Student: Which surface of the transcription antitermination protein NusB does this minibinder cover?

The target sequence is: MLKAQLNTKSISRIAAIQTMYQYEDGENDIDIETLLLKLIDFYKNEDIKSDYELDSKSKLKPRPSYNHLKELVKFSHENLEEIDAIIETHLTKEWTLQKMPKLLTATLRVAICEIKYFPETPRKVIINEYTDIASDMLDEGEIGFVNSVLDHYSTKKI

The starting binder is: MSKKEEIEFIKEQLKKLLKEYPDDAFLFFKMAILIRILKAIEDEEKRKKYFKIAYALIDEAYEKGEKDVDDPEKAKAFSKLRKKFRAQ

Modelled complex:
Amino acid sequence: MLKAQLNTKSISRIAAIQTMYQYEDGENDIDIETLLLKLIDFYKNEDIKSDYELDSKSKLKPRPSYNHLKELVKFSHENLEEIDAIIETHLTKEWTLQKMPKLLTATLRVAICEIKYFPETPRKVIINEYTDIASDMLDEGEIGFVNSVLDHYSTKKI
Amino acid sequence: MSKKEEIEFIKEQLKKLLKEYPDDAFLFFKMAILIRILKAIEDEEKRKKYFKIAYALIDEAYEKGEKDVDDPEKAKAFSKLRKKFRAQ
């Protein structure tokens, strides 16, 4: 249970969402590669094991797959206009890209990127993973919206 | 507090912190991981210990924001949020 929640691909997805979220809100002209390298350095050097270790027999190693993280961020950034256009086709009158909370937007951007550009991962796995991640960070209405958009997009994709 | 209430409390604090302090890579990553841990733990005593860890990290993040002298209005916002957080 606990190790399944902290697997390296799930952590990579969380880290990719963080990178995309912070890139949009960055105050400086730091390119996304520089931001990503800074975050990777953080993930490698922080001992978060000591923060979460309550049982001496239990070892927590919440680290991303760095290759998967780099690919998610690269493809999300390089194809951002196409990805945003996809998101917009799934919006109703109540939801515009400009009105969406930034964390919700970042979640959808990375999730759609993975469905579109990473065919080796089954679509149902991707939908479940990003719905689970959304349940960690977003409100109930936003969680449902993530699931609905990804399900509809995956159904239409050949 | 119930498990659901604990998780919603932490999620709410994370959203407030990210709105005022969006560049803290340690905060976002650590809180997201803690929320996943809290959801996975069935043992109430273990869950309460992880909740205390999350609470301490939130308090520490608000304190860091209060002490950031680069933007006095943001420091005031963090102080307000921390007082409200600690009153709950």

Tutor: It covers a largely hydrophobic patch that includes target I11, F42, Y52, L60 and M137, bordered by acidic residues such as D51, D136 and D139. All structures and outcomes here are computed predictions, with no experimental test behind them.

Student: Can you tell me whether L18→V, in the binder's first helix, damages the interface?

Tutor: No, it is predicted to benefit binding. L18 only grazes target Y21 and L103, whereas valine rests against L103. The binder shifts, its L14 meeting target M137 and its K11 pairing with D136, although its K15 loses a salt bridge to D139. The shorter side chain may let the helix settle better. This variant becomes the parent sequence for the next trial.

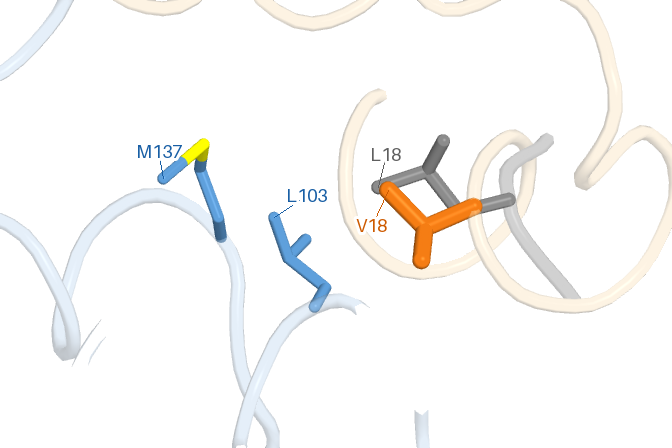
L18→V with the old binder overlaid on the new pose, showing the old side chain in gray, the new in orange, and target L103 and M137 in blue. The close-ups each come from a single predicted structure, whose polar contacts are dashed; the text goes by what most predictions agree on, which may be fewer bonds.

Student: With P22→Y in the loop after that helix, would the complex be more or less stable?

Tutor: Much less stable, by prediction. The proline backbone hydrogen-bonds to target Y21, while tyrosine finds no lasting partner. The binder moves, and its K11 lets go of target D136. Proline's rigidity may be what holds this loop in place.

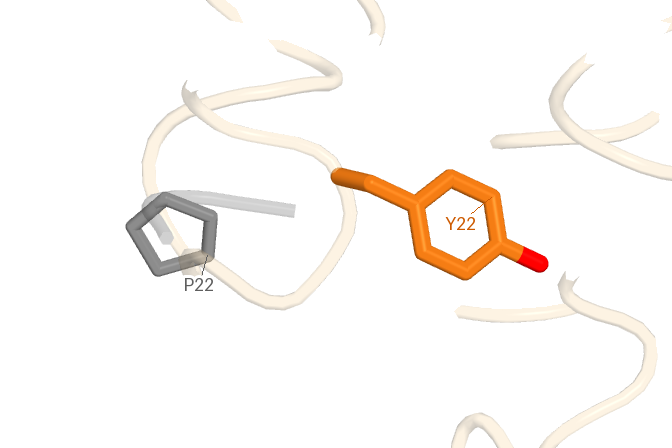
P22→Y with the old binder overlaid on the new pose and no target residue near enough to draw.

Student: Does I35→Q, in the second helix, weaken or strengthen the association?

Tutor: It is expected to weaken it greatly. Both side chains lie against target D136, and glutamine adds a hydrogen bond to its backbone. But the binder shifts, and its K11 trades the D136 salt bridge for backbone hydrogen bonds. One new polar contact apparently cannot make up for the rearrangement.

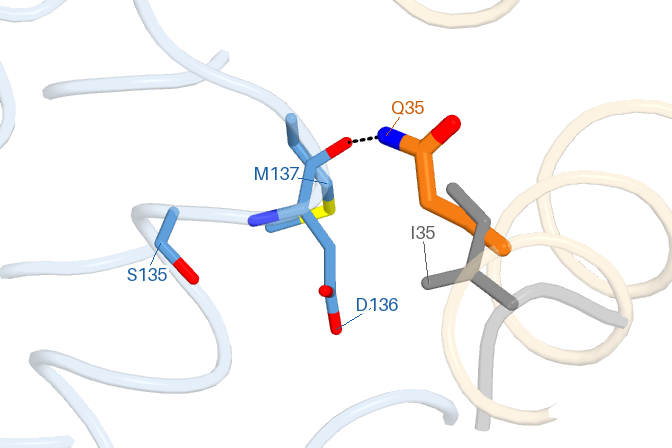
I35→Q beside target S135, D136 and M137.

Student: Does K30→M, in the same helix, harm the interface?

Tutor: Yes, predicted binding suffers badly. Lysine lies along target I48 and forms a salt bridge with D51. Methionine loses both and touches F42 instead. It is similarly long but uncharged, so the charge probably matters at this acidic edge.

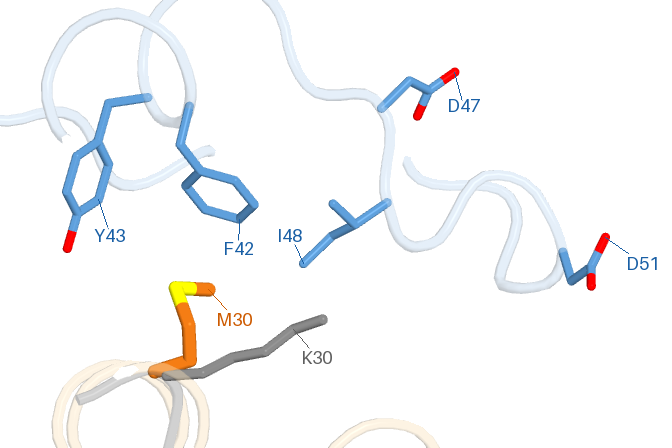
K30→M near target F42, I48 and D51.

Student: If F28→E goes into the second helix, is the complex more or less stable?

Tutor: Far less stable in the model. In the parent sequence F28 merely brushes target Y21, and glutamate merely brushes L103, so direct contacts explain little. Binder L14 and K15 both lose target M137, and a charge may be poorly tolerated beside these hydrophobic residues.

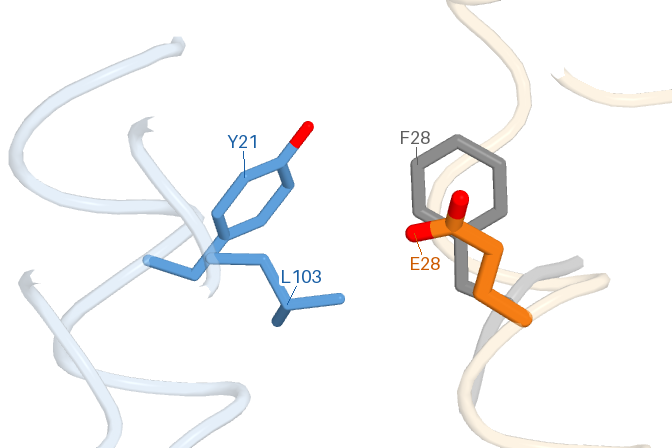
F28→E near target Y21 and L103.

Student: Does I53→N, in the third helix, weaken or strengthen the association?

Tutor: Neither, according to the prediction. Isoleucine hardly reaches target D51, and asparagine sits against it without a salt bridge or hydrogen bond. The position seems peripheral, and the parent sequence keeps I53.

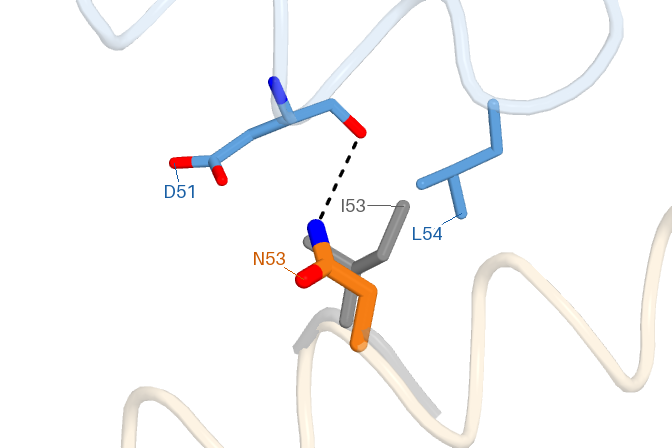
I53→N near target D51 and L54.

Student: Would K30→R damage the interface?

Tutor: No, binding likely holds. Arginine keeps the contact with target I48 and forms a salt bridge with E46 in place of D51. Taken with methionine, this suggests that a positive charge matters more than which acid it meets. With no clear gain, K30 stays.

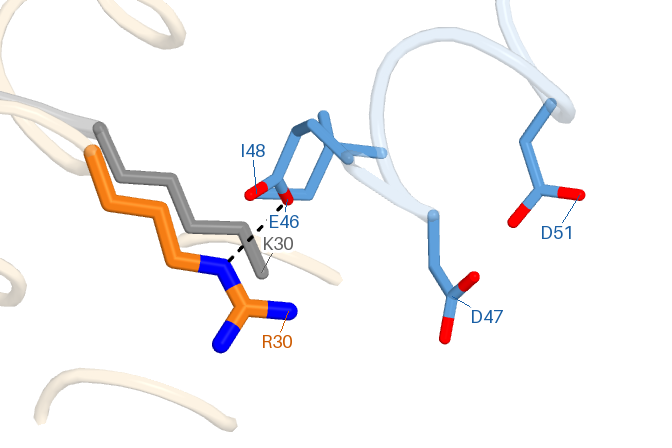
K30→R near target E46, I48 and D51.

Student: Would K46→Y, in the third helix, make the complex more or less stable?

Tutor: More stable, as modelled. Lysine scarcely contacts target D55 and S58, whereas tyrosine leans on L2 and hydrogen-bonds to D55. A ring tipped with a hydroxyl plausibly suits this mix of nonpolar and polar neighbors. The mutation joins V18 in the parent sequence.

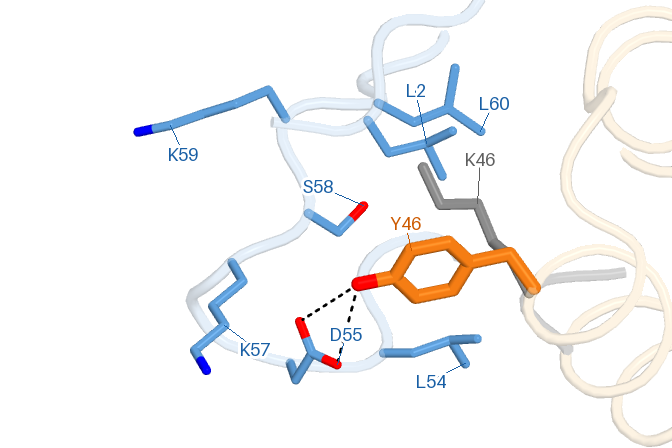
K46→Y among target L2, D55 and S58.

Student: Does I33→V, in the second helix, strengthen or weaken the association?

Tutor: It is predicted to do neither. Valine gives up target Y43 but still meets I11, I14 and P62, which seems to be enough. Binder Y46 also loses its hydrogen bond to target D55, so that bond may be dispensable. I33 is retained.

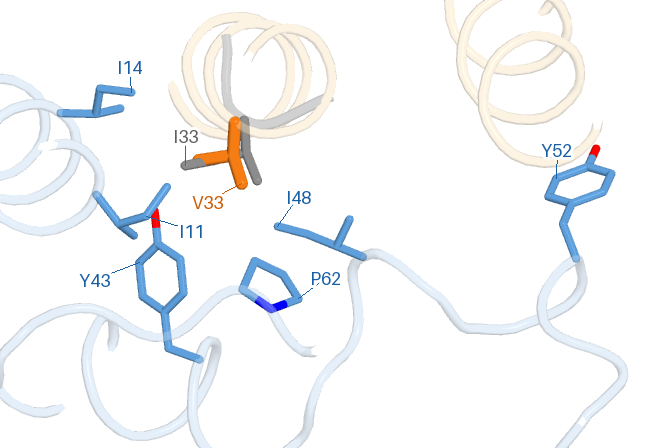
I33→V among target I11, I14, Y43 and P62.

Student: Does I37→A, one turn along, hurt the interface?

Tutor: Yes, binding likely suffers severely. Isoleucine nestles among target L6, Y52, L60 and P62, while alanine only skims L6 and L60. A lone methyl group presumably leaves this hydrophobic pocket underfilled.

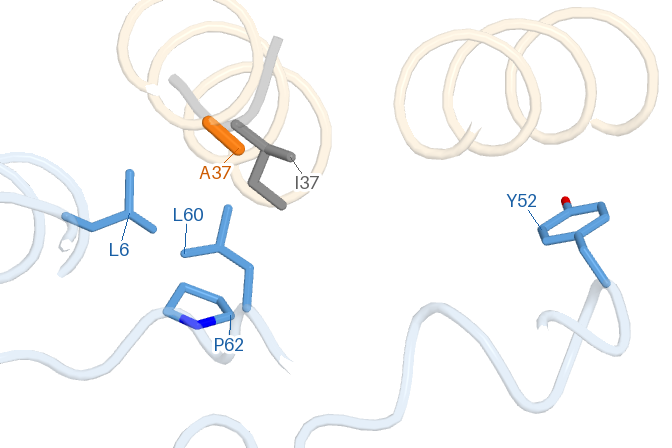
I37→A among target L6, Y52, L60 and P62.

Student: If I35→Q goes into the parent sequence now that it has Y46, is the complex more or less stable?

Tutor: Much less stable, the model says. Glutamine touches target D136 as isoleucine does, this time without the hydrogen bond. Again the binder shifts and its K11 loses the D136 salt bridge. The repetition suggests that isoleucine helps seat the binder, even though its neighbor on the target is charged.

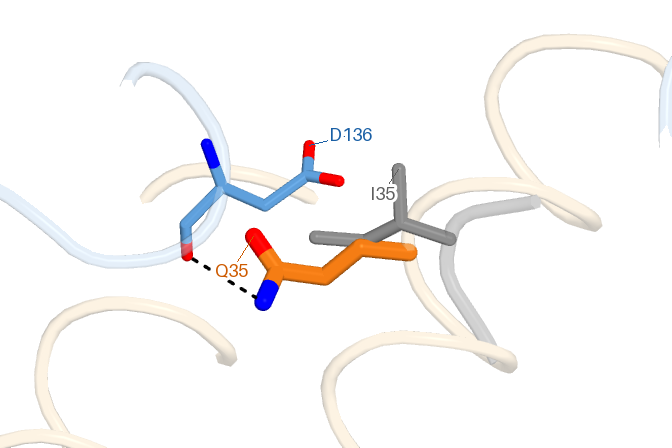
I35→Q beside target D136.

Student: Does P22→R weaken or strengthen the association?

Tutor: It weakens it sharply in the prediction. Arginine comes only fleetingly near target Y21 and D25, and the backbone hydrogen bond to Y21 disappears. Binder V18 also loses target M137. Having an acid nearby evidently does not compensate for removing proline.

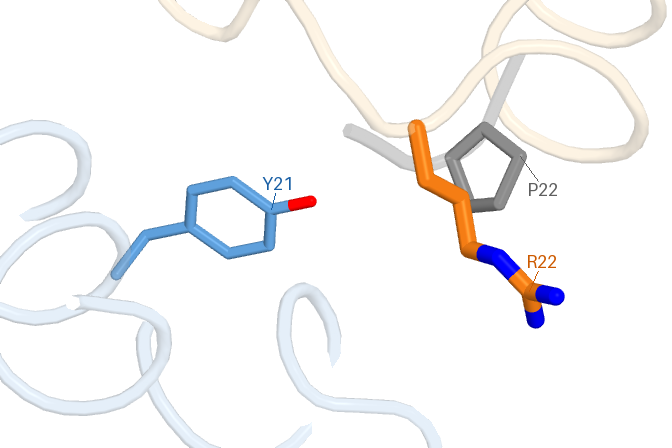
P22→R near target Y21.

Student: Is I37→L damaging to the interface?

Tutor: Yes, predicted binding suffers, though less than with alanine. Leucine keeps target L6, Y52 and L60 but misses P62. Since it is the same size as isoleucine, the pocket appears to select for shape as well as bulk.

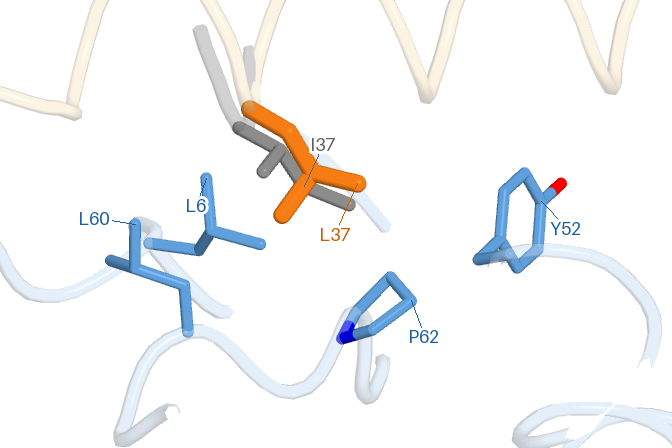
I37→L among target L6, Y52, L60 and P62.

Student: With Y50→L in the third helix, would the complex be more or less stable?

Tutor: It is computed to be far less stable. Tyrosine spans target Y52, L54 and L60 and hydrogen-bonds to the Y52 backbone. Leucine keeps only the nonpolar contact with Y52, probably because it lacks both the reach and the hydroxyl.

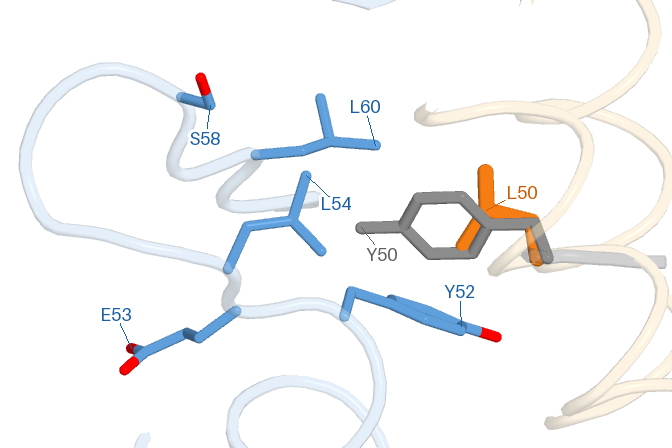
Y50→L near target Y52, L54 and L60.

Student: Does P22→A strengthen or weaken the association?

Tutor: It is expected to weaken it substantially. Alanine makes no stable contact, and the backbone hydrogen bond to target Y21 is lost. Aromatic, charged and small replacements all lose that bond, which points to proline's backbone constraint as the missing feature.

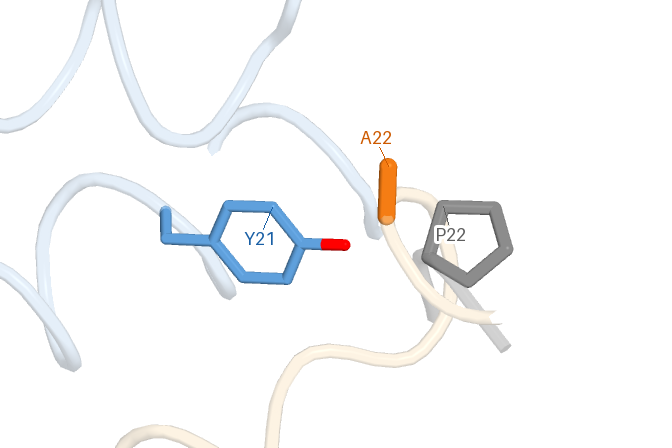
P22→A near target Y21.

Student: Which design comes out best overall?

Tutor: The one carrying L18→V/K46→Y. It is predicted to bind far better than the starting design, with a confidently modelled interface.

Its sequence is: MSKKEEIEFIKEQLKKLVKEYPDDAFLFFKMAILIRILKAIEDEEYRKKYFKIAYALIDEAYEKGEKDVDDPEKAKAFSKLRKKFRAQ

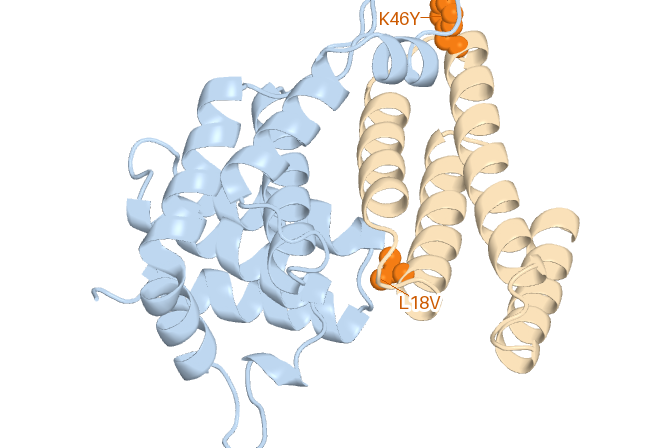
The final complex, with the target in pale blue, the binder in pale orange and the side chains that differ from the start as orange spheres.

Student: What does this target want from a binder?

Tutor: The predictions favor a closely fitted hydrophobic center: binder I37 in the pocket of target L6, Y52, L60 and P62, isoleucine or valine at 33, and a compact valine at 18 against target L103 and M137. Binder F29 also packs extensively, though no trial probes it.

Around that center, they favor tyrosines at binder positions 46 and 50 for the target's loop residues, and lysine or arginine at 30 for the acidic edge. Binder K11, R36 and K39 pair with target D132 or D136, but their importance is inferred from contacts alone.

The changes to avoid are replacing binder P22, shrinking or reshaping I37, removing the charge at 30, and introducing glutamate at 28, glutamine at 35 or leucine at 50.